# Editing a nanobody at its interface with MlaB

The starting design was a nanobody (VHH) modelled against a mostly helical surface of MlaB, a lipid asymmetry maintenance protein from Enterobacteriaceae.

Target sequence: MSASLRWARQGETLNLEGVLEEQTLRPLWDARAEVSRDLRYIALQGLERVDTAGLALLVHLVALASSSGQSVTISGVSPSLQTLARLYNLPSGAFPTDGL

Starting nanobody: QVQLQESGGGLVQPGGSLRLSCAASGFSLEFSPMSWVRQAPGEGREWVSSIMALVGITYYADSVKGRFTIARDNVKNTLYLLMDSLKSDDTAVYYCAKDVPPGRSSSGLAYWGQGTQVTVSS

In silico complex, binder last:
């Protein structure tokens, strides 16, 4: 059984579940224009694992939504994801959390 | 299988320029953080530059800032290091690396090329 990524839009919220890694992220990457339309919130409570490519995809979704004039907030950020984001010293606004 | 092959090294005078290339296969360069790491004779590995997956945020060691530029071409699946204003201290074997974070000279998950020699001598 392979690791998998699942997602769903509920209104202005994108919920992610499972594994967000280099080997799982392609379907979400392909859908990025659709999933970022009118996006306000990205909820990560359901993520089990995330790697650097997954972090980069999240940063990209925020940028896409921002270019359309939307302000995005990321919630449910795990301690390991916070550590990964700090390691990459991301610019202000690139990974906008709710202040965890 | 991941493979990385560097090229473009050579002998150059101080103040000169070189462009290194790293052809990647077995993975998409766009989806991986990539780094250049160098090793002078008899020295440990020294991190030079990195580029983040997807969005392409770039990072540089202080010793090369303003002189070196990391870039990638996702169509050719190739990573570059554009080196200007070369100094004798830049003499080293330059390695292309997959999955080495910025500021780190190694990682347990890293893949490495064979390296390309850059020699800066007057």
């Amino acid at each position: 059984m392979s690791a998998s990524l699942r997602w769903a839009r509920q209104g202005e919220t994108l919920n992610l579940e499972g594994v967000l890694e280099e080997q799982t992220l392609r379907p979400l990457w392909d859908a990025r224009a659709e999933v970022s339309r009118d996006l306000r919130y990205i909820a990560l409570q359901g993520l089990e694992r995330v790697d650097t490519a997954g972090l980069a995809l999240l940063v990209h979704l925020v940028a896409l939504a921002s270019s359309s004039g939307q302000s995005v907030t990321i919630s449910g950020v795990s301690p390991s994801l916070q550590t990964l984001a700090r390691l990459y010293n991301l610019p202000s606004g690139a990974f906008p959390t709710d202040g965890l | 299988q991941v493979q990385l092959q560097e090229s473009g090294g050579g002998l150059v005078q101080p103040g000169g320029s070189l462009r290194l290339s790293c052809a990647a296969s077995g993975f998409s360069l766009e989806f991986s953080p990539m780094s250049w790491v160098r090793q002078a004779p008899g020295e440990g590995r020294e991190w030079v530059s990195s580029i983040m997956a997807l969005v392409g945020i770039t990072y540089y060691a202080d010793s090369v800032k303003g002189r070196f530029t990391i870039a990638r071409d996702n169509v050719k699946n190739t990573l570059y290091l554009l080196m200007d204003s070369l100094k004798s201290d830049d003499t080293a074997v330059y390695y292309c690396a997959k999955d080495v974070p910025p500021g780190r000279s190694s990682s347990g998950l890293a893949y490495w090329g064979q390296g390309t020699q850059v020699t800066v001598s007057s």

Every structure and outcome here was computed, with variants ranked on their predicted interfaces and nothing measured in an assay. Residues are numbered sequentially along each chain, not by an antibody scheme.

All three binding loops touched the target. In CDR1, Phe31 lay against MlaB's Leu25, Arg26 and Trp29, Ser32 hydrogen-bonded to its Glu22, and Pro33 met its Thr52 and Tyr88. CDR2 spread Met52, Leu54, Val55, Ile57 and Tyr59 over a largely nonpolar surface. In CDR3, Lys98 formed a salt bridge with the target's Glu22, Asp99 sat near that same acid, and Pro101 and Pro102 rested on the target's Leu87 and Tyr88, respectively.

Each variant carried one edit and was compared with the template, meaning the best design so far. An edit was carried forward only if its variant ranked better.

## CDR2 and the neighbouring loops

Leu54Trp, in CDR2, ranked far worse than the starting template. Leucine had fitted against the target's Trp29, Ala56 and Leu57, whereas the tryptophan variant could not be placed with confidence. Its double ring was probably too bulky for that space.

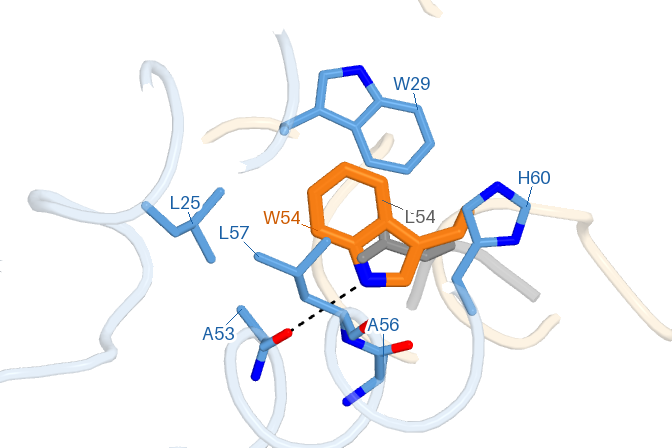
Leu54Trp is shown with the old side chain in gray, the new one in orange, and target residues including Trp29, Ala56 and Leu57 in blue. In every panel, a dashed line is a polar contact in that particular model; only those that persist from model to model count as bonds in the text.

Val100Gly, in CDR3, left the ranking about the same and was not kept. Valine had no consistent target contact, and glycine only grazed MlaB's Tyr88, so the deleted side chain seemed to contribute little.

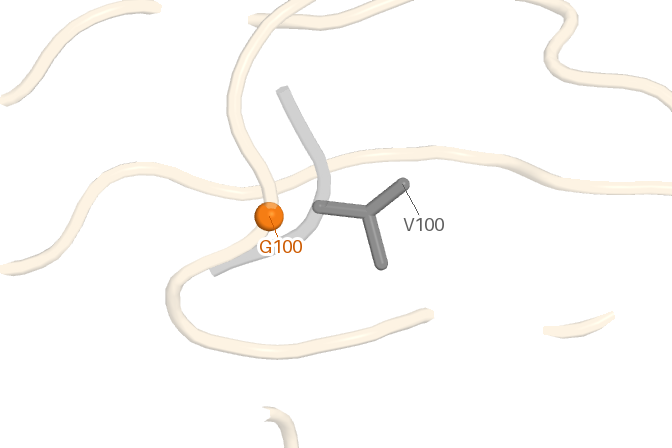
Val100Gly is shown with no target residue near enough to draw.

With Tyr59Met, in CDR2, the design ranked far worse. Tyrosine had both leaned on the target's Tyr88 and hydrogen-bonded to its backbone, and no reliable complex emerged without it. Methionine has neither a ring nor a hydroxyl, and either loss may have mattered.

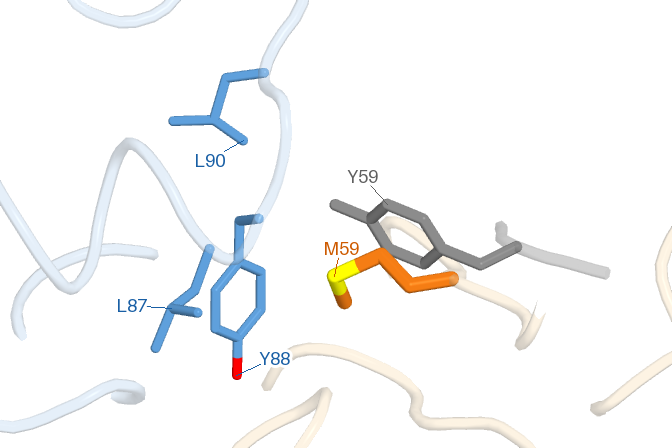
Tyr59Met appears beside the target's Leu87, Tyr88 and Leu90.

The CDR1 edit Ser32Tyr ranked worse. Serine had hydrogen-bonded to the target's Glu22, while tyrosine left the nanobody's placement uncertain. Both carry a hydroxyl, but tyrosine holds it on a large ring that may have suited this spot poorly.

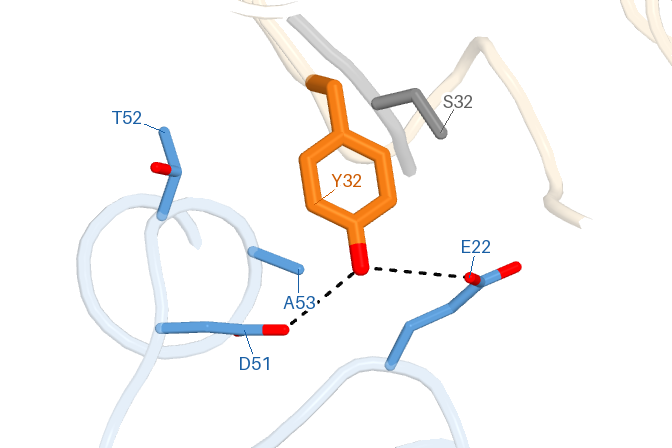
Ser32Tyr is drawn with the target's Glu22, Asp51, Thr52 and Ala53.

Val55Phe, back in CDR2, also ranked worse. The compact valine had sat against Val59 and His60 on a target helix, and the variant gave no trustworthy arrangement. Since both side chains are hydrophobic, size or shape was the likelier problem.

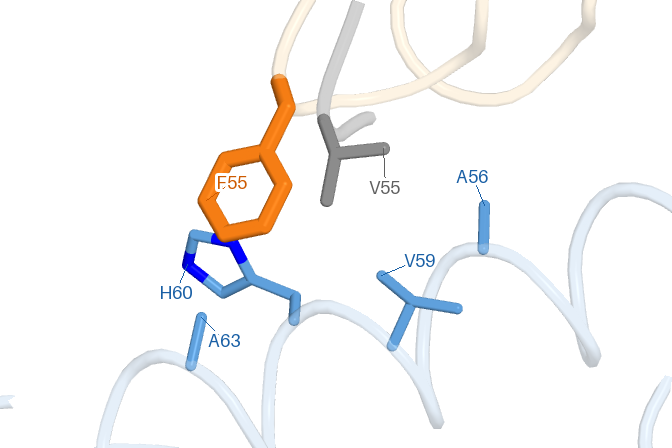
Val55Phe is seen near the target's Ala56, Val59, His60 and Ala63.

Leu54Gln ranked about level with the template, so leucine stayed. Glutamine kept the contact with MlaB's Trp29 and traded Ala56 and Leu57 for His60, to which its backbone also hydrogen-bonded. Elsewhere, the binder's Glu30 reached the target's Trp29, and the binder's Asp99 gained a hydrogen bond to the target's Thr52. Set beside the tryptophan result, this suggested that position 54 tolerated polarity more readily than bulk.

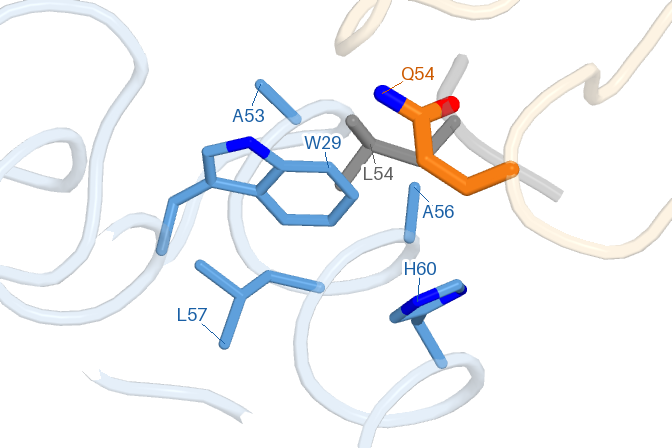
Leu54Gln is shown among target residues including Trp29, Ala56, Leu57 and His60.

The Ile57Arg variant ranked worse. Isoleucine, in CDR2, had covered Pro91 in a target loop, and with arginine the model found no dependable fit. A long, charged side chain was plausibly a poor partner for proline's nonpolar ring.

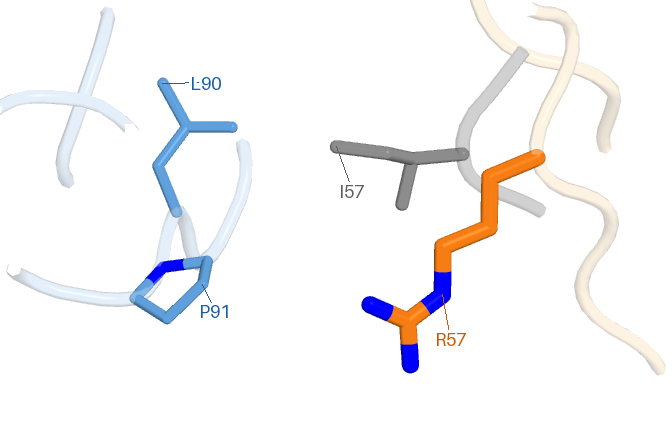
Ile57Arg appears next to the target's Leu90 and Pro91.

## CDR1 and the base of CDR3

Pro33Val, in CDR1, ranked better and became the template. Valine touched the same target residues as proline, Thr52 and Tyr88, and the contact changes lay in CDR2. The binder's Leu54 gained packing and a backbone hydrogen bond with MlaB's His60, while the binder's Met52 and Tyr59 lost their packing against MlaB's Leu55 and Tyr88, respectively. Removing proline's backbone constraint may have let the loops settle differently.

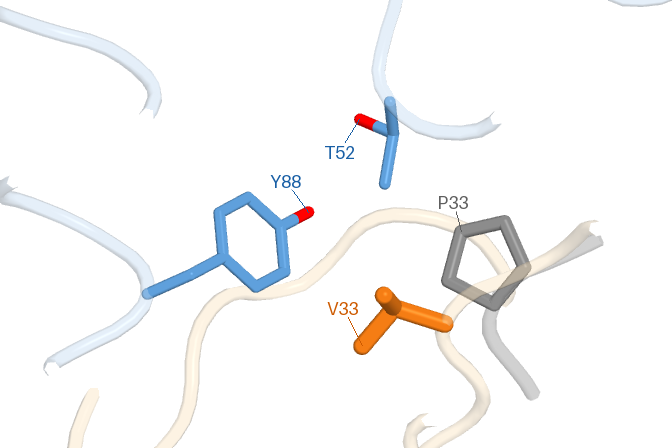
Pro33Val is drawn with the target's Thr52 and Tyr88.

Phe31Tyr ranked worse than this new template. Phenylalanine had contacted the target's Leu25, Arg26 and Trp29; tyrosine kept the first two and hydrogen-bonded to Arg26, but lost Trp29. The binder's Leu54 and Val55 also stopped packing against the target's His60. The added hydrogen bond apparently did not repay the lost packing.

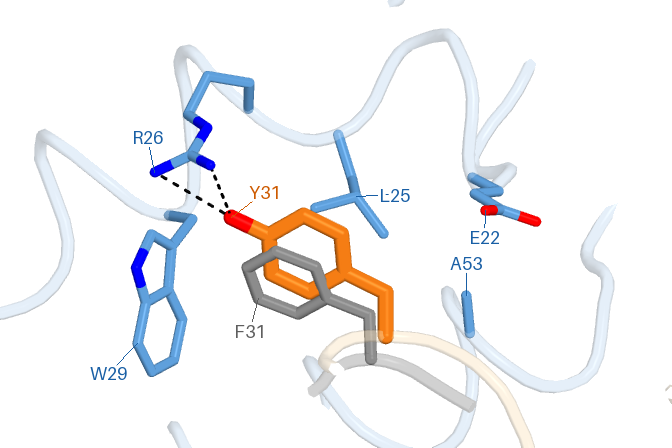
Phe31Tyr is seen with target residues including Leu25, Arg26 and Trp29.

At the base of CDR3, Asp99Val ranked far worse. Aspartate had only brushed the target's Thr52 and Tyr88 in the template, yet the valine variant had no convincing placement. Such light contacts did not explain the drop, though aspartate may have helped shape the loop.

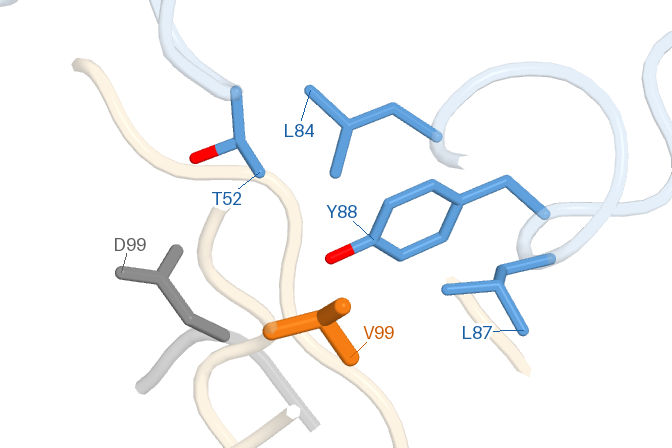
Asp99Val is shown near the target's Thr52, Leu84, Leu87 and Tyr88.

Ser32Tyr, now made on the template carrying Val33, again ranked worse. Here serine made only slight contact with MlaB's Glu22, whereas tyrosine hydrogen-bonded to it and lay against both it and Ala53. The binder's Phe31 also reached that alanine, and its Asp99 hydrogen-bonded to the target's Thr52, but its Val33 lost contact with that threonine. Both results for this edit were consistent with a large ring disturbing the local fit, even where it added contacts.

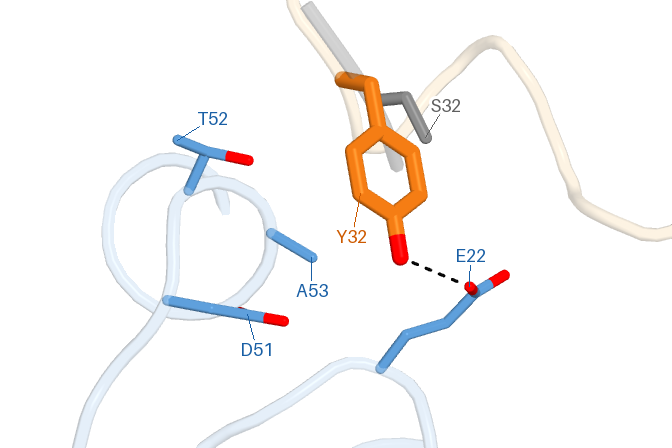
Ser32Tyr appears alongside the target's Glu22, Asp51, Thr52 and Ala53.

Phe31Pro produced a variant that ranked far worse. The ring that had lain across the target's Leu25, Arg26 and Trp29 was gone, and the predicted complex was unreliable. Proline probably could not span that patch, and it may also have bent CDR1.

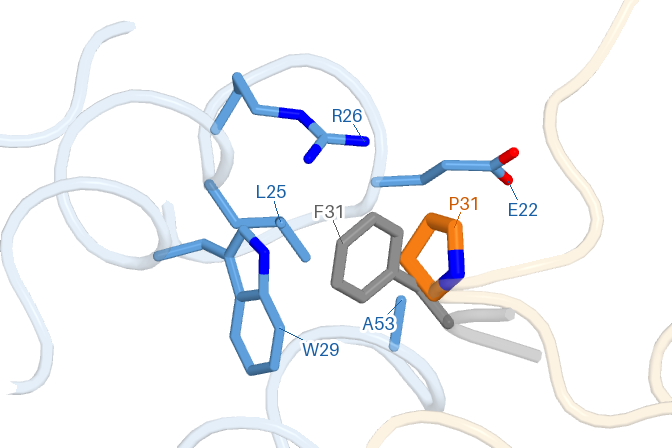
Phe31Pro is drawn with target residues including Glu22, Leu25, Arg26 and Trp29.

At the same position, Phe31Lys ranked far worse too. Phenylalanine's packing against the helix gave way to a model too uncertain to read contacts from. Lysine has reach but no flat aromatic face, and its positive charge may have been unwelcome beside the target's Arg26.

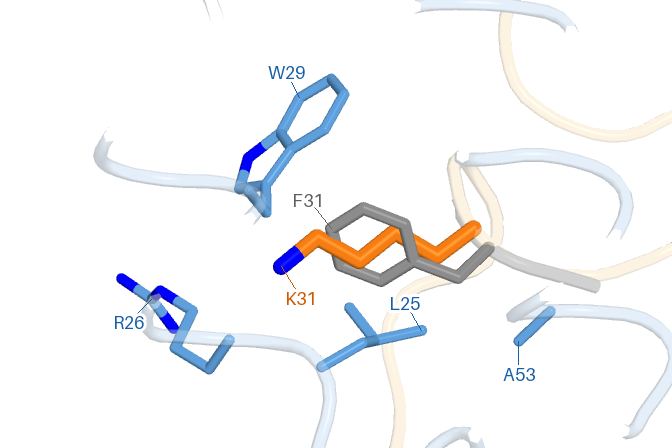
Phe31Lys is shown by the target's Leu25, Arg26, Trp29 and Ala53.

## The middle of CDR3 and the CDR1 side of the site

Pro102Phe, in CDR3, ranked worse. Proline had rested on the target's Tyr88, and phenylalanine kept that contact while adding the neighbouring Asn89. The contacts alone did not account for the result, but proline's rigidity may have been useful here.

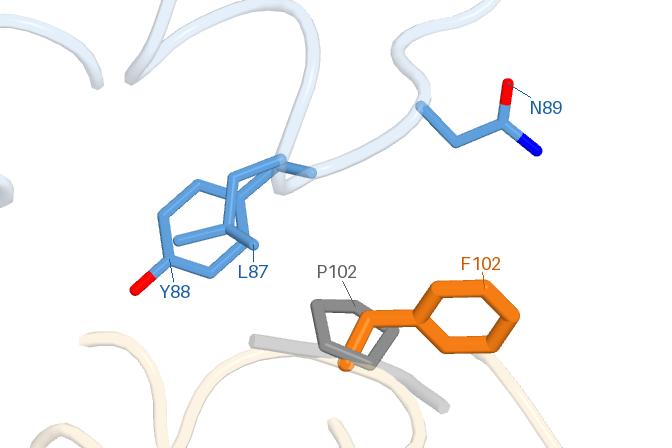
Pro102Phe is seen beside the target's Leu87, Tyr88 and Asn89.

Ser28Thr, in CDR1, ranked better and joined Pro33Val in the template. Serine had made a backbone hydrogen bond to the target's Glu22, while threonine only skimmed Glu22 and Arg26. That left the gain unexplained by contacts, although a branched side chain might have steadied the loop.

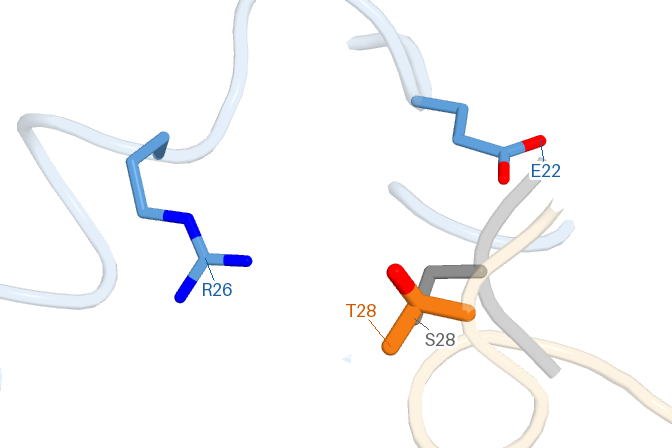
Ser28Thr appears with the target's Glu22 and Arg26.

With Pro101Phe, in CDR3, the design ranked far better, and the edit was carried forward. In the template, proline had touched only MlaB's Tyr88, whereas phenylalanine covered both Leu87 and Tyr88. The binder's Arg104 also gained a hydrogen bond to the target's Thr52 and packing against its Leu87. Meanwhile, the binder's Pro102 left the target's Tyr88, and the binder's Asp99 came near the like-charged Glu22 of MlaB. An aromatic ring suits a leucine and tyrosine surface, and together with the arginine's contacts it probably outweighed those costs.

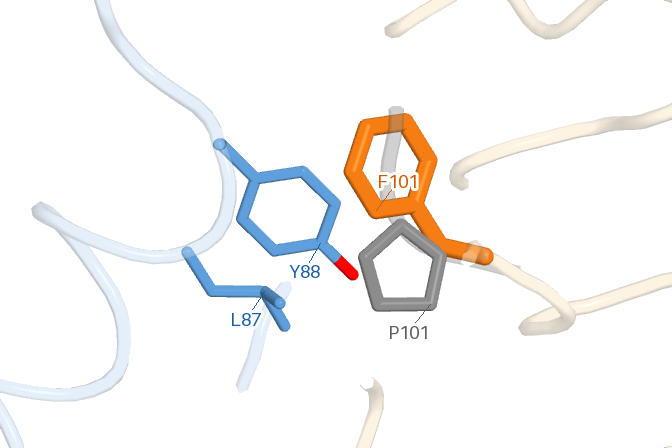
Pro101Phe is drawn with the target's Leu87 and Tyr88.

Phe31Val, in CDR1, ranked far worse than the updated template. Where phenylalanine had pressed against the target's Leu25, Arg26 and Trp29, valine scarcely reached its Leu25 and Ala53. Hydrophobic character without the ring's size appeared to be insufficient.

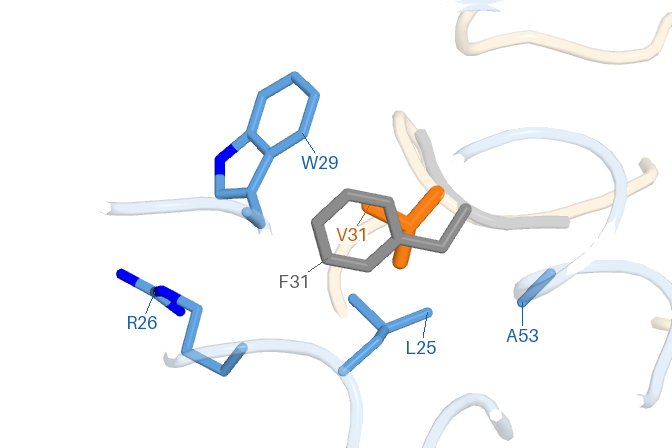
Phe31Val is shown near the target's Leu25, Arg26, Trp29 and Ala53.

## The interface as a whole

The best design combined Ser28Thr, Pro33Val and Pro101Phe. It ranked far better than the starting nanobody, and its interface was predicted with confidence.

Final nanobody: QVQLQESGGGLVQPGGSLRLSCAASGFTLEFSVMSWVRQAPGEGREWVSSIMALVGITYYADSVKGRFTIARDNVKNTLYLLMDSLKSDDTAVYYCAKDVFPGRSSSGLAYWGQGTQVTVSS

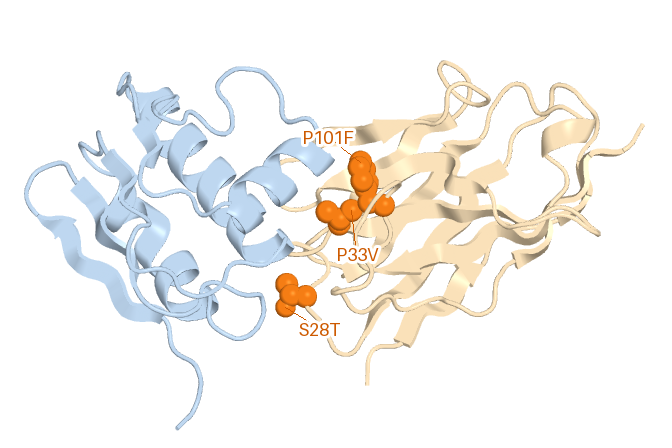
The whole final complex is shown with the target in pale blue, the binder in pale orange, and the side chains that differ from the start as orange spheres.

The predictions favored a binder that covered two nonpolar areas of MlaB. On the helical face bearing the target's Trp29 and His60, they preferred phenylalanine at binder position 31, a medium-sized residue such as leucine or glutamine at 54, and compact valine at 55. Around the target's Leu87, Tyr88 and Pro91, they preferred valine at binder position 33, isoleucine at 57, a hydrogen-bonding tyrosine at 59 and, notably, phenylalanine at 101. Packing by the binder's Met52, the salt bridge from its Lys98 and hydrogen bonds from its Arg104 also featured in the modelled interface, though no edit tested them.

Binder positions with little direct contact counted too, with Thr28, Asp99 and Pro102 each favored over the one alternative compared. The changes to avoid, according to these predictions, were large rings at 32, 54, 55 and 102, positive charge at 31 or 57, and loss of the aromatic side chains at 31 and 59.